The target is an archaeal protein containing a peptidase A2 domain, and the sequence used here may be only part of it: MGRIYRAVEISGNGGKEIAVAIVDTGADKTVISQTLANKIKTEMYGTFYAVCASQTMLKGRYADVVITEIRSKKQTKMPVGVSDVPFDTDDIDDDGIDVILEKNLKFNK

Its binding site joins a largely hydrophobic patch of strands to loops bearing arginine and a cluster of aspartates. The binder is a nanobody, which starts as: QLQLVESGGGLVQAGGSMRLSCAASLNIFDISMGWHRQAPGKQRELVAKIMVNKIKYADSVKGRFTISRDNTKNTVYLQMNSLKVEDTAVYYCAADDNFDGPYYWGQGTQVTVSS

Folding the sequences together gives this model.
């Protein structure tokens, strides 16, 4: 099964950015890159740990964001992990992937 | 249904430049768009693809080719510089709408690089 990508807008305390997200069927948490978190100037708190479908351990801090799926325009406000390390993907390799979406993420209007 | 129409191919001397265009019939902002090529007797290979602000190039074209997009025209471009005879191929515009699964392909445009 190939990787599934989505265009999303991530809004934080001081900005918003459109990013390419990968939908990770094994992820139980939604995670953004430190680079994206810095661009949207989000306030970070706590400590998160997560394991992705690749069995990679991610760790870092939490941030509260609004995620908007670009095609549907549906959005959800939720805590996300802000990863200490960059995400690796072999399909889009010039700037990397900035968002990992959990598979069953539910968007509200 | 998404339709893709390529233009801009033709004959060019080695070291020259050429720009290919791919006009899409629908909004392409959130779709992975790209170019593939197939030389005679070879398999079709990825040249470049773009989705939002993320871009990937084949190693053989990095630094020489540039993919770009004009969202107001639903058009993707491939600027090909420093062309080599090895770049001779039919170039296909492709779209991968990750929501629906199937790839969409253009008809192809011939690029011939003469020494």
């Amino acid at each position: 099964m190939g990787r599934i990508y989505r265009a999303v807008e991530i809004s934080g305390n001081g900005g918003k950015e459109i990013a390419v997200a990968i939908v990770d069927t094994g992820a139980d948490k939604t995670v953004i890159s430190q680079t994206l978190a810095n661009k949207i100037k989000t306030e970070m708190y706590g400590t998160f740990y997560a394991v992705c479908a690749s069995q990679t351990m991610l760790k870092g801090r939490y941030a509260d964001v609004v995620i908007t799926e670009i095609r549907s325009k549906k959005q959800t406000k939720m805590p996300v992990g802000v990863s200490d390390v960059p995400f690796d993907t072999d399909d889009i390799d010039d700037d990397g992937i900035d968002v990992i979406l959990e598979k069953n993420l539910k968007f509200n209007k | 249904q998404l339709q893709l129409v390529e233009s801009g191919g033709g004959l060019v001397q080695a070291g020259g430049s050429m720009r290919l265009s791919c006009a899409a019939s629908l909004n392409i902002f959130d779709i992975s768009m790209g170019w593939h090529r197939q030389a005679p007797g070879k398999q079709r290979e990825l040249v470049a693809k773009i989705m939002v602000n993320k871009i990937k190039y084949a190693d053989s074209v990095k630094g020489r080719f540039t993919i770009s997009r004009d969202n107001t025209k639903n058009t993707v471009y491939l600027q090909m510089n420093s062309l080599k005879v090895e770049d001779t191929a039919v170039y296909y515009c492709a779209a991968d709408d990750n929501f629906d699964g199937p790839y969409y392909w253009g008809q192809g445009t011939q690029v011939t690089v003469s020494s």

Every structure and binding outcome below is a computer prediction, and none is measured. Residues are numbered sequentially along each chain, not by an antibody scheme.

Initially, the binder's CDR1 loop meets target I18, I70 and R71, CDR2 spans the strands around target V20 and the acidic loop from D90 to D98, and CDR3 lies against target R6 and R71. Each variant is built on the running best and compared with it.

What is the expected effect of F29→L on binding?

It is expected to enhance binding, and L29 enters the running best. In CDR1, leucine rests against target I18 and I70 just as phenylalanine does, while neighbouring binder D30 gains contact with I70. The smaller aliphatic side chain may fit these isoleucines more comfortably and let the loop settle closer.

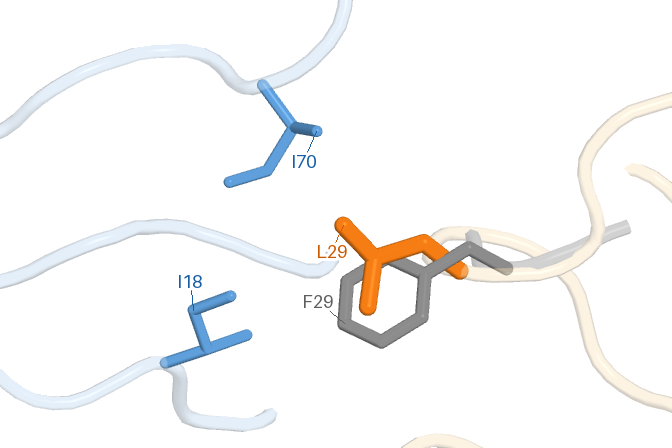
F29→L beside target I18 and I70, with the old side chain gray, the new one orange and target residues blue. Only one of the repeated predictions is pictured each time, with dashes for its possible hydrogen bonds; some don't hold up in repeat predictions, and the text doesn't count them.

Is D30→K deleterious to binding of the target?

Yes, it is predicted to be severely deleterious. Binder D30, in CDR1, touches target I70 and forms a salt bridge with R71. With lysine there, no reliable binding pose emerges, plausibly because an attractive charge pair becomes a repulsive one. D30 stays.

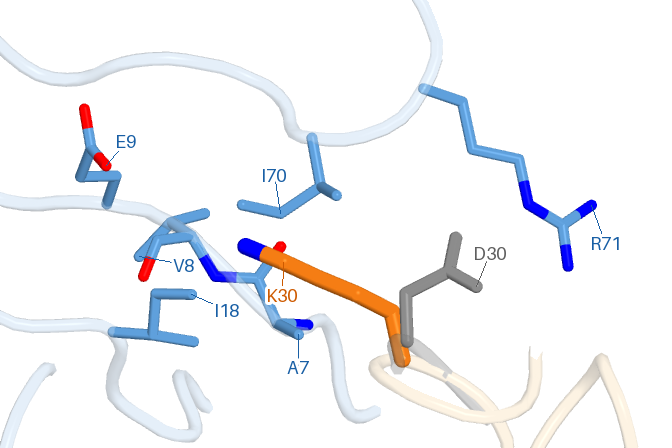
D30→K, overlaid on the earlier design's pose, with target A7, V8, E9, I18, I70 and R71.

Would the binder hold the target more firmly with D30→W + K49→Y + I55→N?

No, far less firmly in the prediction, and its placement becomes uncertain. Tryptophan cannot supply the salt bridge to target R71. In CDR2, the original K49 only grazes target D91, and I55 shares a backbone hydrogen bond with target D93. The lost aspartate is a likely cause, but the three mutations cannot be separated, and none is kept.

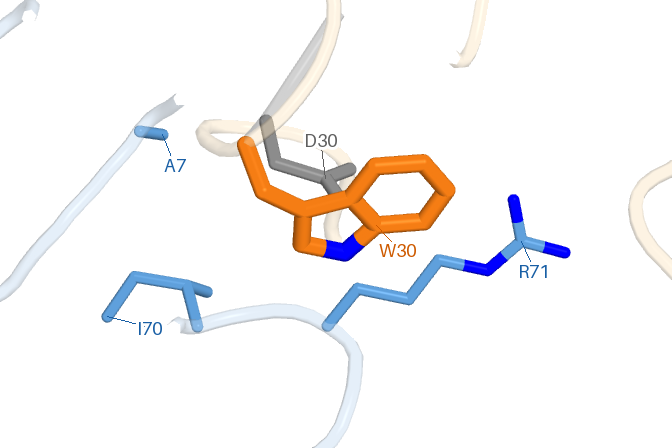
D30→W with target A7, I70 and R71.

Is the D30→M variant expected to keep, gain or lose binding?

It is expected to lose much of its binding and is set aside. Methionine might seem a match for target I70, yet no dependable complex results. Since this mutation adds no positive charge, repulsion from target R71 cannot be the whole explanation at this position.

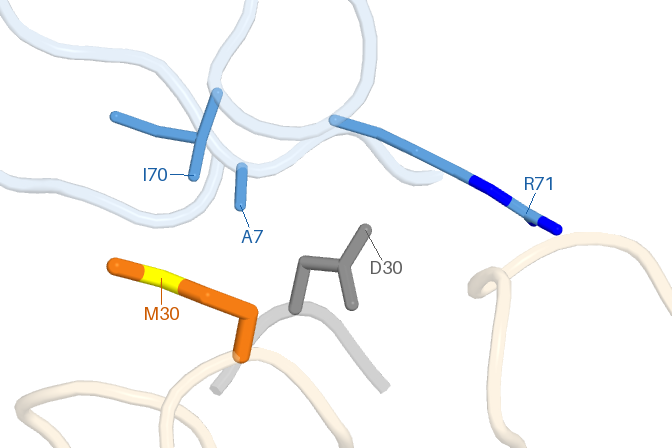
D30→M with target A7, I70 and R71.

What effect should D30→Q have on binding?

It is expected to diminish binding greatly, again leaving the pose unresolved. Glutamine can form hydrogen bonds, but it is neutral and longer than aspartate. Together, the single mutations here suggest that target R71 favors a negative partner, a short one, or both. The running best retains D30.

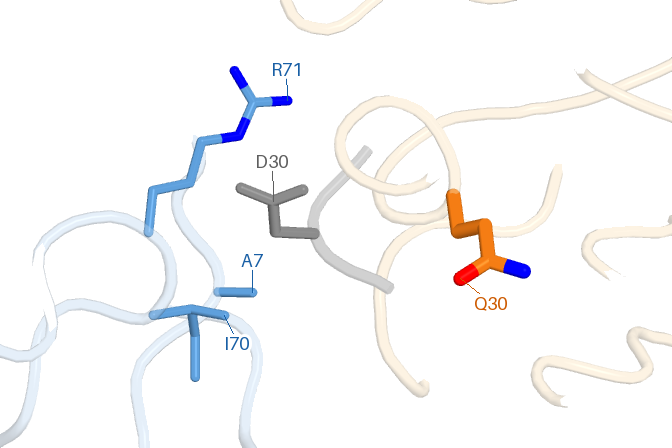
D30→Q, overlaid on the earlier design's pose, with target A7, I70 and R71.

Does K54→R harm binding of the target?

Yes, the predicted harm is large, so lysine stays. Binder K54, in CDR2, lies against target V20 and I92, hydrogen-bonds to the G96 backbone and forms a salt bridge with D98. Arginine preserves the charge but yields no trustworthy pose. Its broad guanidinium group may not fit where lysine's slim chain and compact tip do.

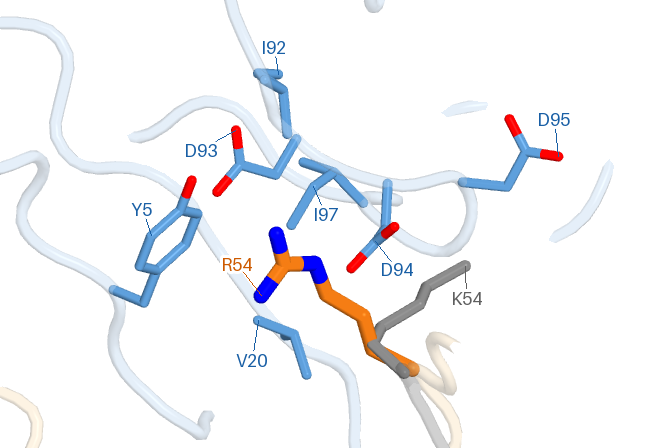
K54→R among target Y5, V20, I92, D93, D94, D95 and I97.

If the binder carried I55→K + N98→H + D100→E, would its hold be firmer?

No, the modelled hold is about as firm as before, and the running best is unchanged. Binder K55 keeps the backbone bond to target D93 and adds a hydrogen bond from its backbone to D94. In CDR3, N98 and D100 only brush the target's N-terminal stretch, and their replacements make no lasting contact, although binder F99 now reaches target I4. The added contacts bring no evident net benefit.

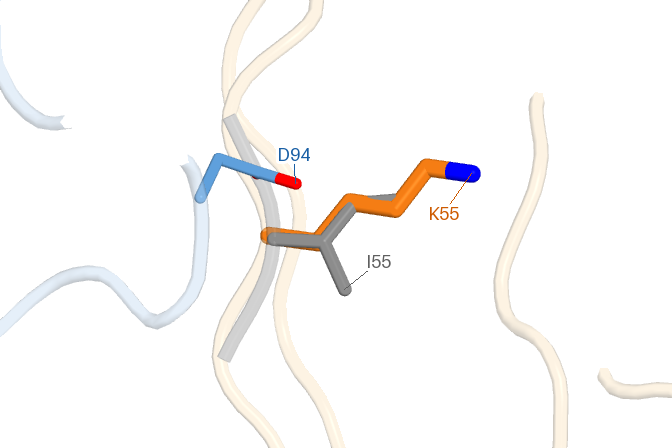
I55→K with target D94.

Should the Y57→P variant keep, gain or lose binding?

It is predicted to lose binding and is dropped. The backbone of binder Y57, in CDR2, hydrogen-bonds to target D93, whereas proline makes no stable contact. Binder I55 also loses its bond to D93, and binder L29 its contact with target I18. Proline lacks an amide hydrogen and restricts the backbone, which may both break the local bond and shift the binder.

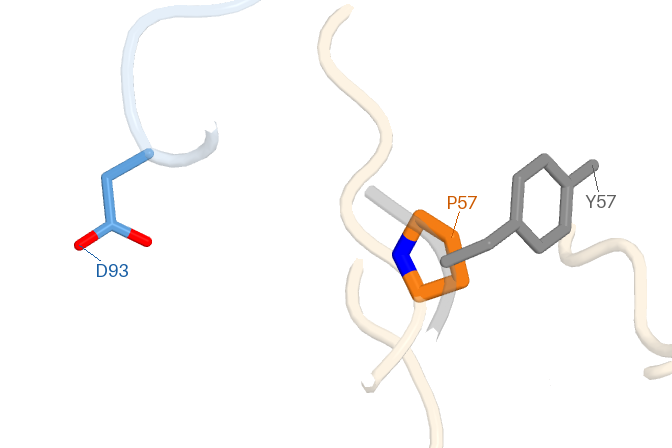
Y57→P with target D93.

How is V52→A + Y57→A + N98→R expected to affect binding?

It is expected to diminish binding sharply, with no credible pose, and is not carried forward. Binder V52, in CDR2, covers target I18 and V20, which alanine would probably do less well. Y57→A removes a ring at the position bonded to target D93, and N98→R puts positive charge near target R3 and R6. Any of these could contribute.

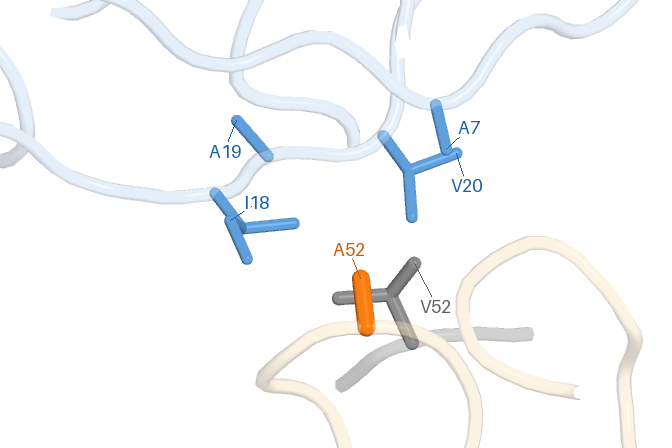
V52→A with target A7, I18, A19 and V20.

Is L29→M + K49→Y + N98→I deleterious to binding?

Yes, strongly so by prediction, and the running best stands. Binder L29 sits against target I18 and I70, while binder K49 and N98 only skim target D91 and the stretch from R3 to R6, respectively. The variant cannot be placed with confidence, so the contacts do not reveal which mutation is responsible.

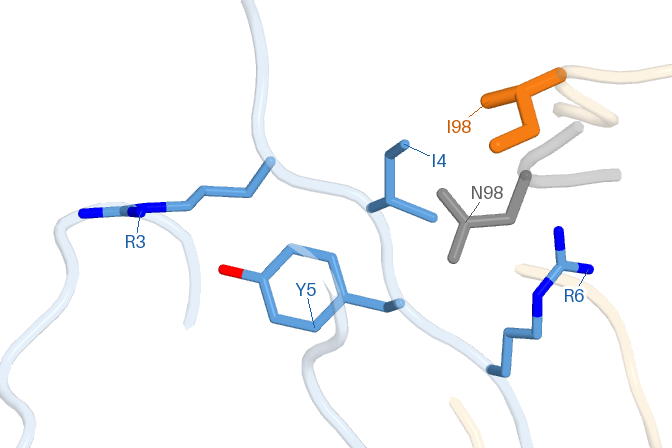
N98→I, overlaid on the earlier design's pose, with target R3, I4, Y5 and R6.

Would L29→I + D30→R + N98→T give a firmer grip on the target?

No, the computed grip is far weaker, with no settled pose, and all three are discarded. Arginine replaces the acidic partner of target R71 with a like charge, a probable cause given the other results at position 30. Altered branching against target I18 and I70, or threonine at the lightly engaged binder position 98, may also matter.

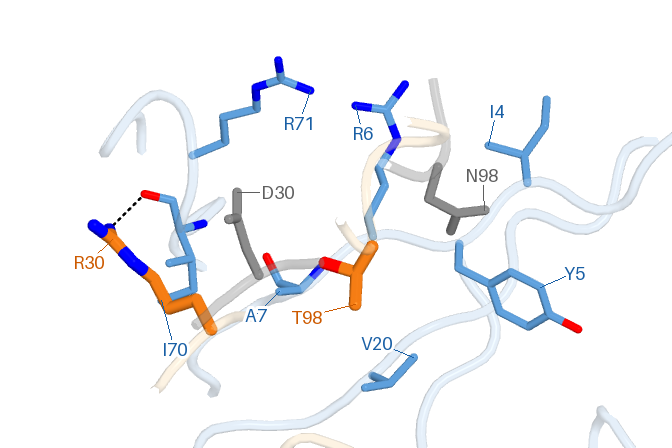
D30→R + N98→T with target I4, Y5, R6, A7, V20, I70 and R71.

Is the I55→K + D100→E + P102→K variant likely to keep, gain or lose binding?

It is predicted to gain a great deal and becomes the running best. Binder K55 again adds a backbone hydrogen bond to target D94. Where binder D100 merely grazes target I4, the longer E100 forms a salt bridge with target R71. CDR3 position 102 makes no persistent contact as either proline or lysine.

The earlier variant with K55 and E100, which has H98 and retains P102, shows neither this bridge nor a gain. Replacing proline may free CDR3 to bring E100 toward target R71, but no variant isolates that mutation, so the credit belongs to the combination.

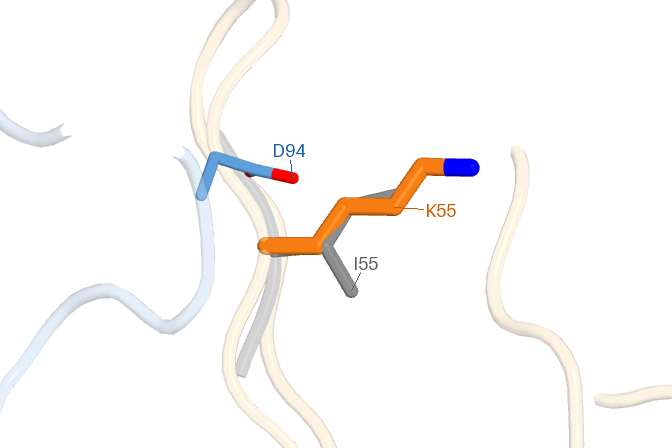
I55→K with target D94.

What is the expected effect of N53→Y?

It is expected to diminish binding, so N53 remains. This CDR2 asparagine lightly touches target V20, D94 and D98. Tyrosine gains a hydrogen bond to D98, but binder L29 loses contact with target I18. Accommodating the ring may cost more in packing than the new bond repays.

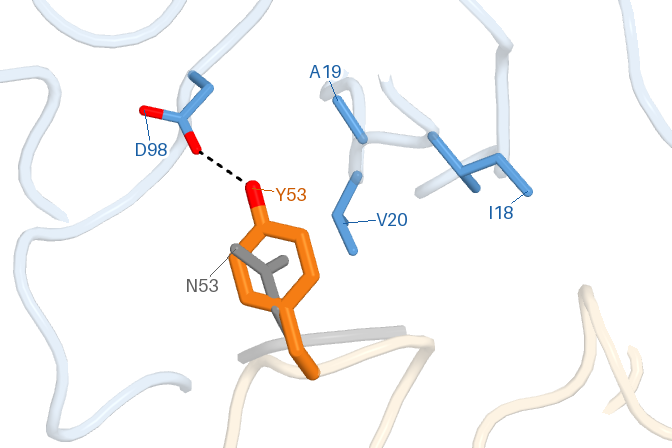
N53→Y with target I18, A19, V20 and D98.

Is D30→V + K55→Y + Y57→N detrimental to binding?

Yes, it is predicted to be highly detrimental, gives no convincing pose and is not kept. Valine removes a charge paired with target R71. Binder K55 and Y57 hold target D93 through their backbones, with K55 also reaching D94, so the effect of changing their side chains is harder to read. Losing D30 could be enough to explain the result.

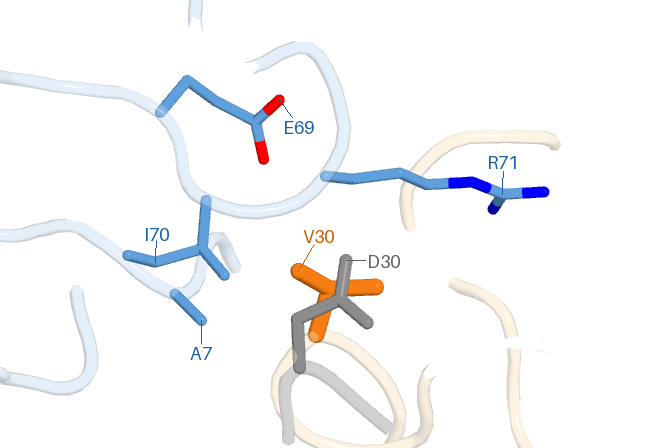
D30→V with target A7, E69, I70 and R71.

With N98→H alone, would the binder hold on more firmly?

Yes, more firmly in the prediction, and H98 joins the running best. In CDR3, histidine preserves the hydrogen bond that asparagine now makes to the backbone of target Y5. It also presses against Y5 and gains a backbone hydrogen bond to target R6. The ring probably supplies useful contact surface. Its lack of stable contact in the earlier triple variant suggests that the benefit depends on the surrounding loop.

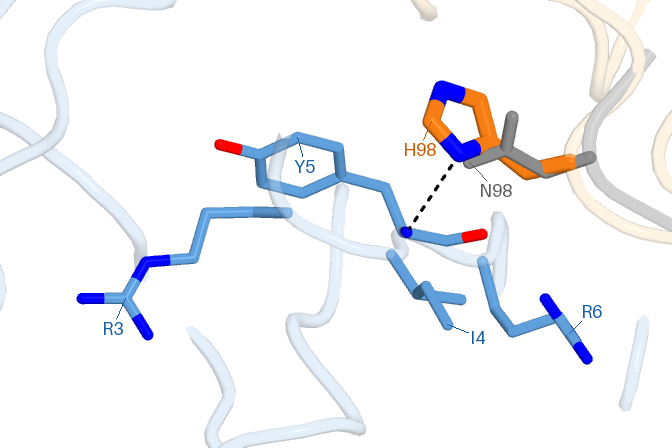
N98→H with target R3, I4, Y5 and R6.

Is the M51→Q + H98→M + F99→N variant expected to keep, gain or lose binding?

It is expected to lose heavily and is set aside. In CDR2, M51 contacts target Y5, R6, A7 and V20, whereas glutamine retains only V20. Binder M98 touches target I4 and Y5 but lacks histidine's hydrogen bonds. Binder N99 trades phenylalanine's packing against target R6, E69 and R71 for a hydrogen bond to R6, and binder K49 stops packing against target D91. Reduced nonpolar contact is a plausible cause, though no single mutation can be blamed.

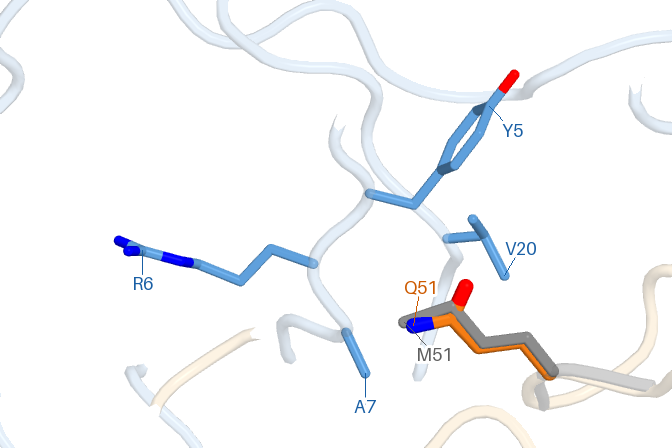
M51→Q with target Y5, R6, A7 and V20.

The best design overall carries F29→L + I55→K + N98→H + D100→E + P102→K and is predicted to bind far better than the start, with a confidently modelled interface: QLQLVESGGGLVQAGGSMRLSCAASLNILDISMGWHRQAPGKQRELVAKIMVNKKKYADSVKGRFTISRDNTKNTVYLQMNSLKVEDTAVYYCAADDHFEGKYYWGQGTQVTVSS

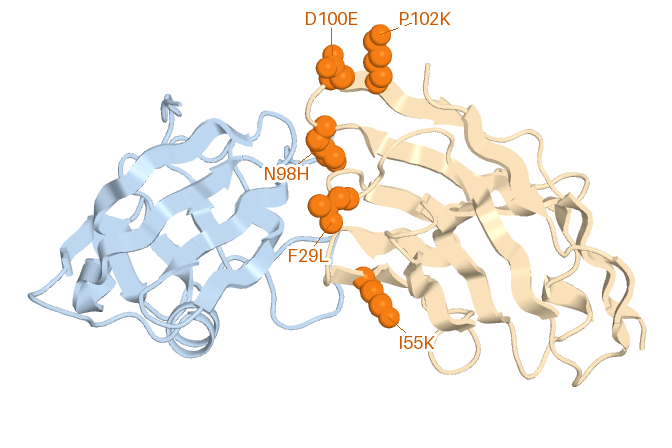
The final complex, with the target pale blue, the binder pale orange and side chains that differ from the start as orange spheres.

The predictions favor a binder that surrounds target R71 with acidic side chains: D30, which has the strongest evidence, along with D97 and E100. Facing the target's acidic loop, they favor lysine at binder position 54, supported in the final model by salt bridges from K49, K56 and framework K62, and by backbone hydrogen bonds at 55 and 57. Around the strands, they favor leucine over phenylalanine at binder position 29 and, in the final CDR3, histidine at 98. The binder's nonpolar M51, V52 and F99 complete the packing, although they are varied only in combinations.

They disfavor replacing binder D30, exchanging K54 even for arginine, and placing proline at 57 or a bulky tyrosine at 53. An extra hydrogen bond appears to be a poor trade here when it costs existing packing.